Engineer: The site on ComGF, a competence type IV pilus minor pilin from Staphylococcus simulans, mixes arginines and small polar side chains with an isoleucine and a tyrosine. How does a nanobody satisfy charged, polar and greasy groups so close together?

The target sequence is: PLFKSVKTVNKHMDDASLCHYEFFAQDISREIKHIPIDKINVSNRRITLQEDSKQTAYIFSNRKIYKNINSRGNITLIQDISDFKVTKIDDKYLKVEMTLIENEEKYYKVLYL

The starting nanobody is: QVQLVETGGGSVQAGDSLTLSCAASERTDSDYSVGWYRQVPGKEREPVAALDLFTGFTNYADSVEGRFTISRDNAKNTMYLRMSSLKPEDTAVYYCAAGLLFGSPEDRDYWGQGTQVTVSS

Here is the predicted structure of the unmutated complex.
Amino acid sequence: PLFKSVKTVNKHMDDASLCHYEFFAQDISREIKHIPIDKINVSNRRITLQEDSKQTAYIFSNRKIYKNINSRGNITLIQDISDFKVTKIDDKYLKVEMTLIENEEKYYKVLYL
Amino acid sequence: QVQLVETGGGSVQAGDSLTLSCAASERTDSDYSVGWYRQVPGKEREPVAALDLFTGFTNYADSVEGRFTISRDNAKNTMYLRMSSLKPEDTAVYYCAAGLLFGSPEDRDYWGQGTQVTVSS
Repeated sequence: PLFKSVKTVNKHMDDASLCHYEFFAQDISREIKHIPIDKINVSNRRITLQEDSKQTAYIFSNRKIYKNINSRGNITLIQDISDFKVTKIDDKYLKVEMTLIENEEKYYKVLYL
Repeated sequence: QVQLVETGGGSVQAGDSLTLSCAASERTDSDYSVGWYRQVPGKEREPVAALDLFTGFTNYADSVEGRFTISRDNAKNTMYLRMSSLKPEDTAVYYCAAGLLFGSPEDRDYWGQGTQVTVSS
């Protein structure tokens, strides 16, 4: 049947890469949820969330995003990232733009936080 | 390229204070972390103190908390480690470092040459 052939041929993306993106998106969404915007510091290389005794950082370097808590070790959350851009909009929320590379193809992702 | 130079090391007695300086050849990026590490011969470098230039957040190893203070003079591109109540266990080569990633020595982008601190009992 025609519809089954077309649907199946277009599906083979690396599901692991998509899962890693979704995990990153969920992780940072959870961590940022209760943090006032004036306690969030951003550049195109990192997002830092400041609580009283805890600093959480998401850092873009070496084509990866690492998570770091209180300057103790760096845990890779996602890799194969060619570009990362963070914009603080109206001092209210963040726009995070990323370019993922899978099998030499680029995938653009946008996350509003 | 940033070059880091430590000064201020030396020999002191237990209980004394000592301040280390780390001068940078040029201003580091505003989203970097700077910090001090130390190494005893035969062991790996360990983090001692870190300062996030972006947020001002400081972090200390448990063994030095309350005794050491990291600070920065932005006008001079110089970072300091004020060490008080020194113990013989603080004897080590102290290195300053800078980079975007925190914590682990393997992740720092720039290192100084090191300065020896020796604390006699």

Analyst: We can take it swap by swap, numbering each chain sequentially rather than by an antibody scheme. All structures and outcomes here are computed predictions, unverified by measurement.

Engineer: Which way does binding move with Leu100Asp, in the binder's CDR3?

Analyst: Sharply downward, in the prediction. Leu100 rests against the target's Arg45 and Ile59, and the aspartate variant has no reliable bound arrangement. Despite the nearby arginine, this spot probably needs nonpolar surface more than negative charge.

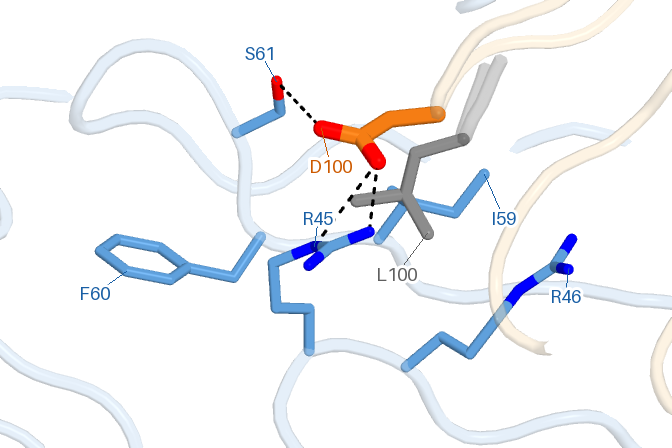
Leu100Asp is shown near target Arg45 and Ile59, with the old side chain gray, the new one orange and target residues blue. Each close-up shows one of several predicted models, with close polar atoms joined by dashes; the discussion ignores those that don't recur across predictions.

Engineer: Is binding diminished in the Leu100Gln variant?

Analyst: Yes, predicted binding is diminished, again without a dependable pose. Glutamine is neutral, so polarity itself seems unwelcome beside the target's Ile59. The starting design remains the current lead.

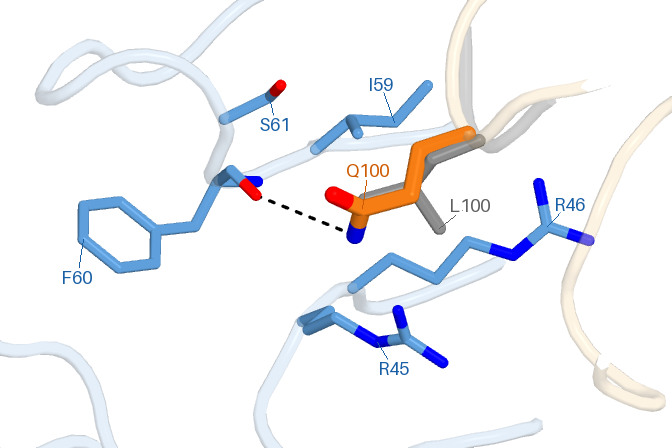
Leu100Gln is shown near target Arg45, Arg46 and Ile59.

Engineer: Is Phe54Trp, in CDR2, likely to gain or lose affinity?

Analyst: It is predicted to gain, and becomes the current lead. Phenylalanine lies against the target's Asn41, Val42 and Arg46; tryptophan keeps these and reaches Ser43. Its larger ring probably covers the strand surface better. The binder's Asp52 also gains a hydrogen bond to target Gln55.

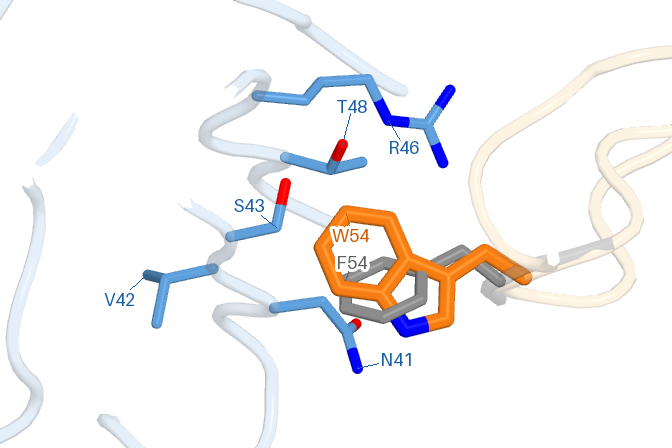
Phe54Trp is shown with target Asn41, Val42, Ser43 and Arg46.

Engineer: Would Asp29Ser, in CDR1, bind any differently from the current lead?

Analyst: Essentially no differently, as modelled, so Asp29 stays. Its salt bridge with the target's Arg45 becomes a hydrogen bond, suggesting that a neutral polar partner suffices here.

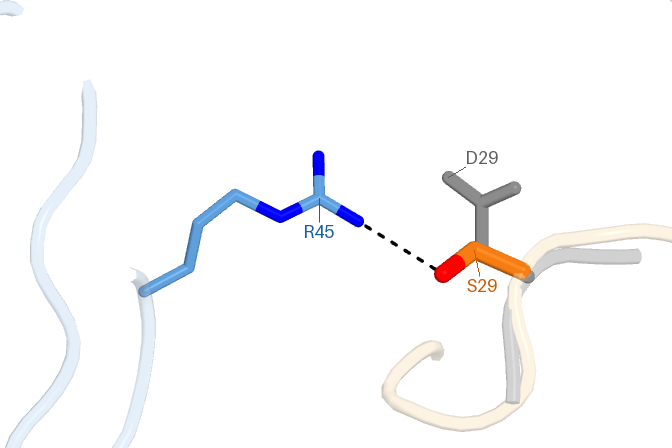
Asp29Ser is shown beside target Arg45.

Engineer: Is Leu101Gly, in CDR3, likely to be harmful?

Analyst: Yes, it is expected to harm binding. Leucine nestles against the target's Ile59, Tyr66 and Asn74, whereas glycine only grazes Ile59 and Asn68. The binder's Phe102 also loses its backbone hydrogen bond to target Asn74. New contacts from binder Ser33, Asn59 and Asp107 apparently cannot make up for the missing side chain and a possibly looser loop.

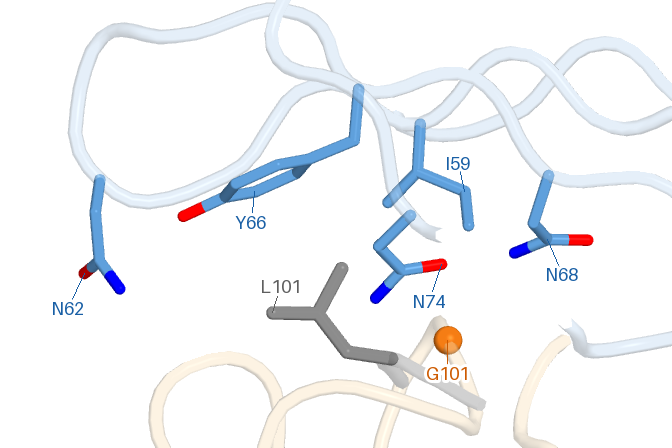
Leu101Gly is shown with target Ile59, Tyr66, Asn68 and Asn74.

Engineer: Does Asn59Arg, in CDR2, reduce the binder's affinity?

Analyst: No, computed affinity stays about level, and the swap is not kept. Both side chains lean on the target's Arg72. Arginine brings a like charge close to it, perhaps tolerated because both are flexible and water can screen the repulsion.

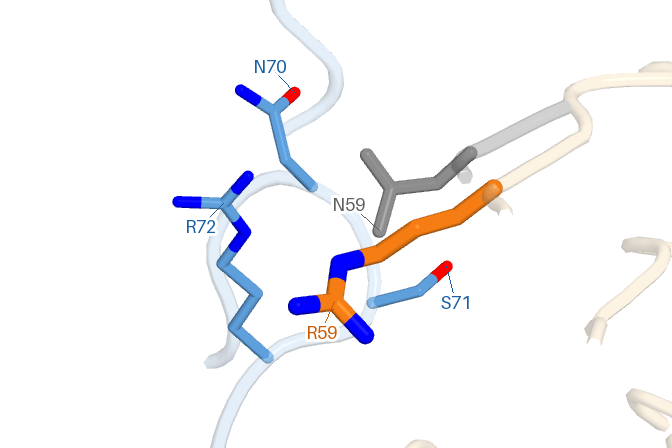
Asn59Arg is shown near target Asn70, Ser71 and Arg72.

Engineer: In which direction does Phe57Thr, also in CDR2, take binding?

Analyst: Downward: predicted binding deteriorates. The ring lies against the target's Gln55 and Asn70. Threonine still touches Gln55 and hydrogen bonds to it and Gln50, but loses Asn70, while binder Asn59 gains a hydrogen bond to target Ser71. Such bonds compete with water, so they may be worth less than the ring's broad contact.

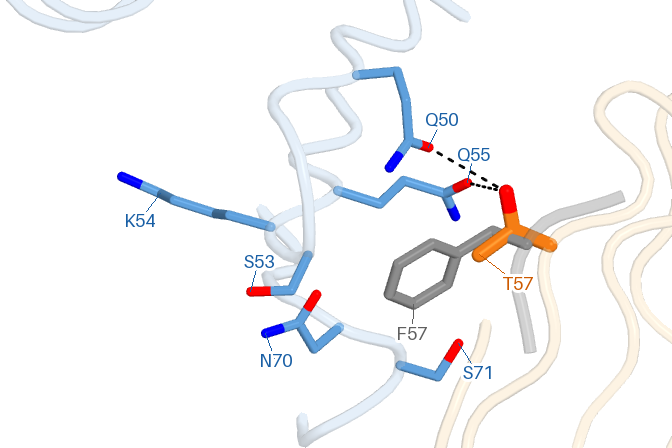
Phe57Thr is shown with target Gln50, Gln55 and Asn70.

Engineer: Is binding diminished when Trp54Phe and Thr55Ser come together in CDR2?

Analyst: Yes, modelled binding is diminished. Phenylalanine keeps the target's Asn41 and Val42 but trades Ser43 and Arg46 for Thr48. Serine preserves threonine's hydrogen bond to target Gln55 but, lacking the methyl group, no longer touches Thr48. Undoing the earlier tryptophan gain plausibly contributes, though serine's share cannot be separated out.

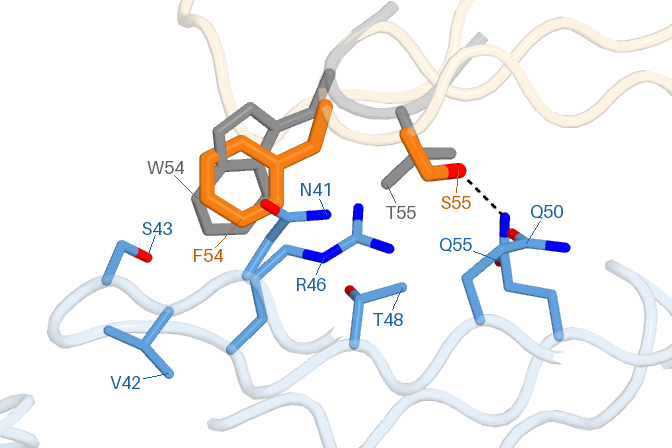
Trp54Phe and Thr55Ser are shown with target Asn41, Ser43, Arg46, Thr48 and Gln55.

Engineer: Should we expect Trp54Tyr to gain or lose affinity?

Analyst: The prediction is a heavy loss. Tryptophan's spread across the target's Asn41, Val42, Ser43 and Arg46 gives way to an uncertain placement of the binder. Since phenylalanine does fit here, tyrosine's hydroxyl may be the trouble, but there are no trustworthy contacts to confirm that.

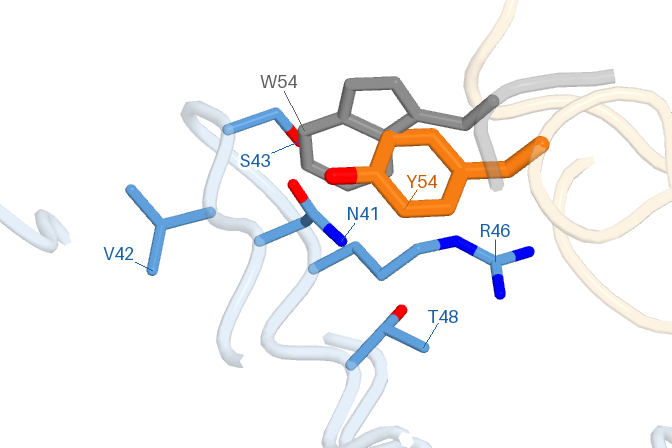
Trp54Tyr is shown with target Asn41, Val42, Ser43 and Arg46.

Engineer: Would Asp31Pro, in CDR1, change how the current lead binds?

Analyst: Yes, it is predicted to bind far more weakly, with no convincing pose. Aspartate hydrogen bonds to the target's Ser43 and forms a salt bridge with Arg45. Proline's side chain can do neither, and its ring may also distort the loop.

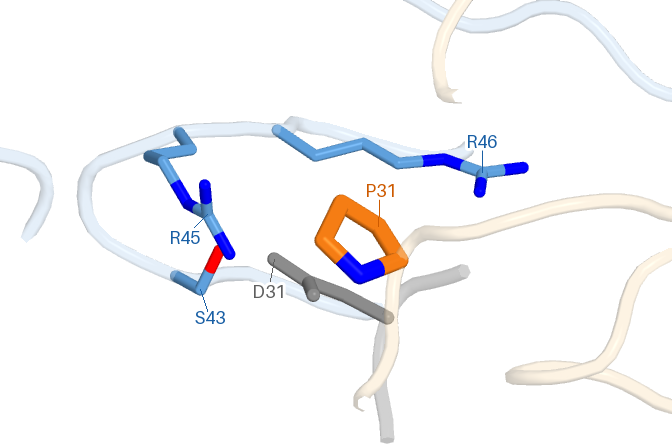
Asp31Pro is shown beside target Ser43, Arg45 and Arg46.

Engineer: Is Leu100Phe likely to hurt binding?

Analyst: No, it is predicted to be neutral, so leucine stays. Phenylalanine keeps the contacts with the target's Arg45 and Ile59 and adds Ser61, without evident benefit. Alongside the aspartate and glutamine variants, this suggests that hydrophobic character matters more here than exact shape.

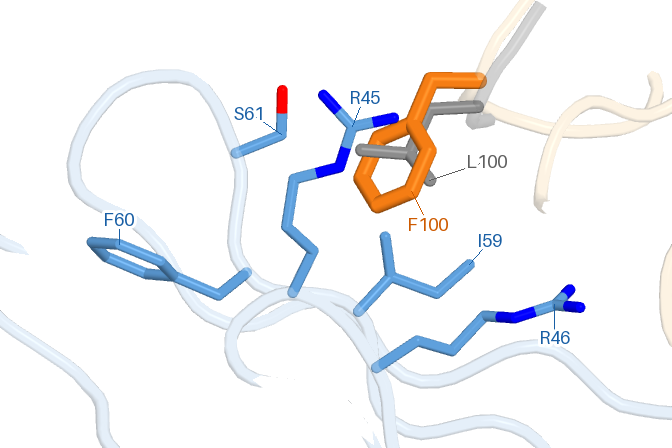
Leu100Phe is shown with target Arg45, Ile59 and Ser61.

Engineer: Does Leu101Phe, next door, reduce affinity?

Analyst: Yes, it reduces the computed affinity. The ring still meets the target's Ile59 and Asn74 but loses Tyr66, and the backbone hydrogen bond from binder Phe102 to Asn74 disappears, as it does with glycine. Leucine's shape may be what holds this stretch in register.

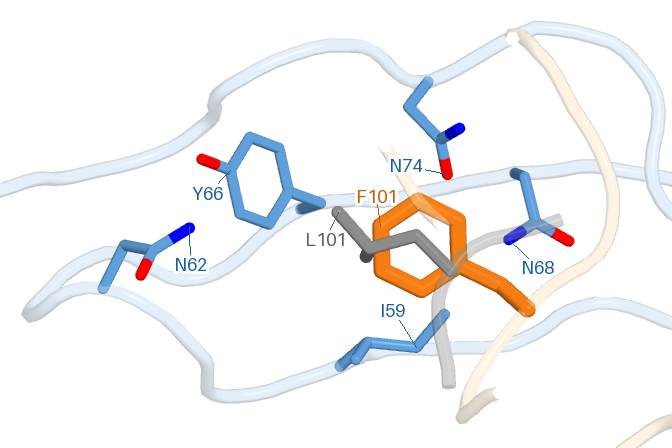
Leu101Phe is shown with target Ile59, Tyr66 and Asn74.

Engineer: Which way does binding go with Phe102Pro, in CDR3?

Analyst: Upward: predicted binding improves, and this variant becomes the current lead. Phenylalanine touches the target's Asn68 and Ser71; proline gives up Asn68 but keeps Ser71 and the backbone hydrogen bond to Asn74. The binder's Asp31 also settles against target Arg46. The contacts alone hardly explain the gain, but proline may stiffen the loop in its bound shape.

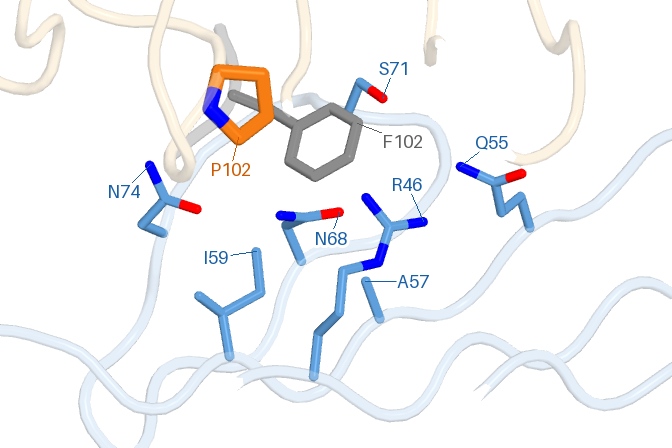
Phe102Pro is shown with target Asn68, Ser71 and Asn74.

Engineer: Is binding diminished by Tyr32Ile in CDR1 together with Gly103Pro in CDR3?

Analyst: Yes, greatly so in the prediction, and the binder cannot be placed with confidence. Tyr32 only brushes the target's Arg45 and Arg46, and Gly103 only brushes its Ser71, so lost contacts explain little. Either swap, or both, might disturb the shape of the loops.

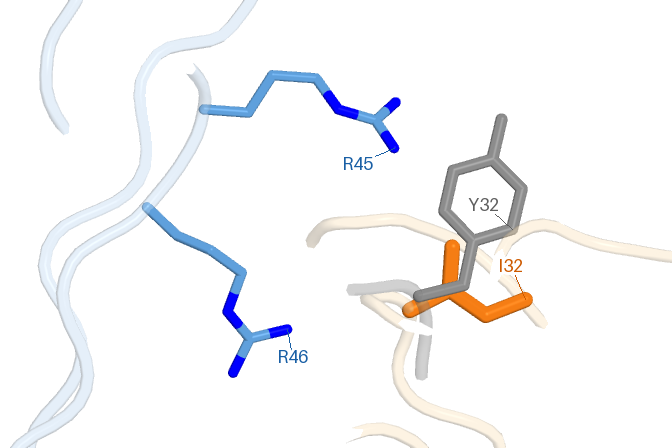
Tyr32Ile is shown near target Arg45 and Arg46.

Engineer: Is the CDR2 pair Thr55Val and Phe57Leu likely to gain or lose affinity?

Analyst: It is expected to lose affinity. Valine keeps threonine's contacts with the target's Asn41 and Thr48 but has no hydroxyl to bond with Gln55. Leucine touches target Gln55 but loses the ring's contact with Asn70, and binder Asp52 also loses its hydrogen bond to Gln55. The cost could come from either swap.

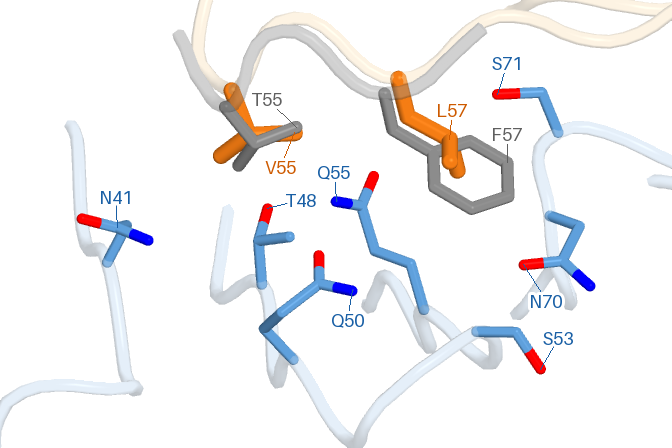
Thr55Val and Phe57Leu are shown with target Asn41, Thr48, Gln55 and Asn70.

Engineer: Would Thr28Ile with Asp31Glu, both in CDR1, bind any differently from the current lead?

Analyst: Yes, far more strongly, as modelled, and both swaps are carried forward. Neither residue at binder position 28 makes steady contact with the target. Glu31 keeps aspartate's hydrogen bond to target Ser43, salt bridge with Arg45 and backbone hydrogen bond to Arg46, but lies against Arg45 instead of Arg46. Its extra reach may improve the geometry, or isoleucine may influence the loop. These modest contact changes do not account for so large a gain, and neither swap can take sole credit.

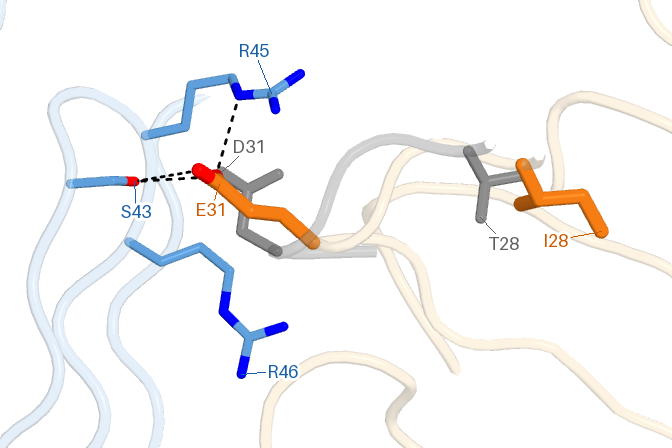
Thr28Ile and Asp31Glu are shown with target Ser43, Arg45 and Arg46.

Engineer: Which design comes out best overall?

Analyst: The one carrying Thr28Ile, Asp31Glu, Phe54Trp and Phe102Pro. It is predicted to bind far better than the start, with a confidently modelled interface.

Its sequence is: QVQLVETGGGSVQAGDSLTLSCAASERIDSEYSVGWYRQVPGKEREPVAALDLWTGFTNYADSVEGRFTISRDNAKNTMYLRMSSLKPEDTAVYYCAAGLLPGSPEDRDYWGQGTQVTVSS

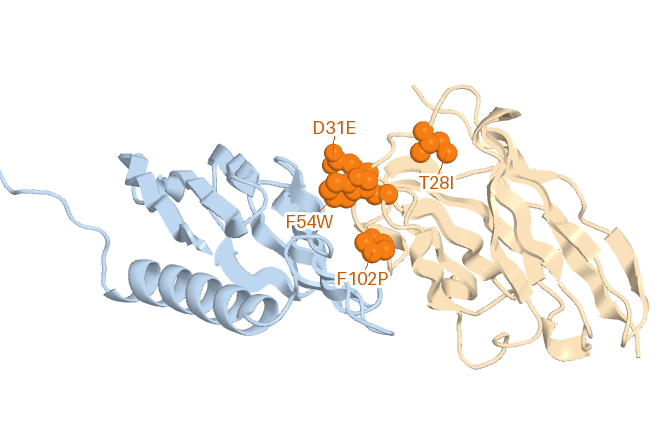
The whole final complex is shown with the target pale blue, the binder pale orange and the side chains that differ from the start as orange spheres.

Engineer: What does this target want from a binder?

Analyst: The predictions favor acidic partners for the target's Arg45 and Arg46, supplied by binder Glu31 and Asp52, with either aspartate or serine serving at position 29. Glu31 is favored in company with Ile28. In CDR2 they favor broad aromatic surfaces, Trp54 over the target's strands and Phe57 against its Gln55 and Asn70, with binder Thr55 offering a hydroxyl between them. In CDR3 they favor a hydrophobic residue at 100 and leucine at 101, both against target Ile59, followed by Pro102 with its backbone bonded to target Asn74.

They disfavor polar residues at binder position 100, glycine or phenylalanine at 101, tyrosine at 54, threonine at 57 and proline at 31, along with the pairs Trp54Phe with Thr55Ser, Thr55Val with Phe57Leu, and Tyr32Ile with Gly103Pro. On this polar-looking site, the predictions favor keeping well-fitted nonpolar contact over trading it for extra hydrogen bonds.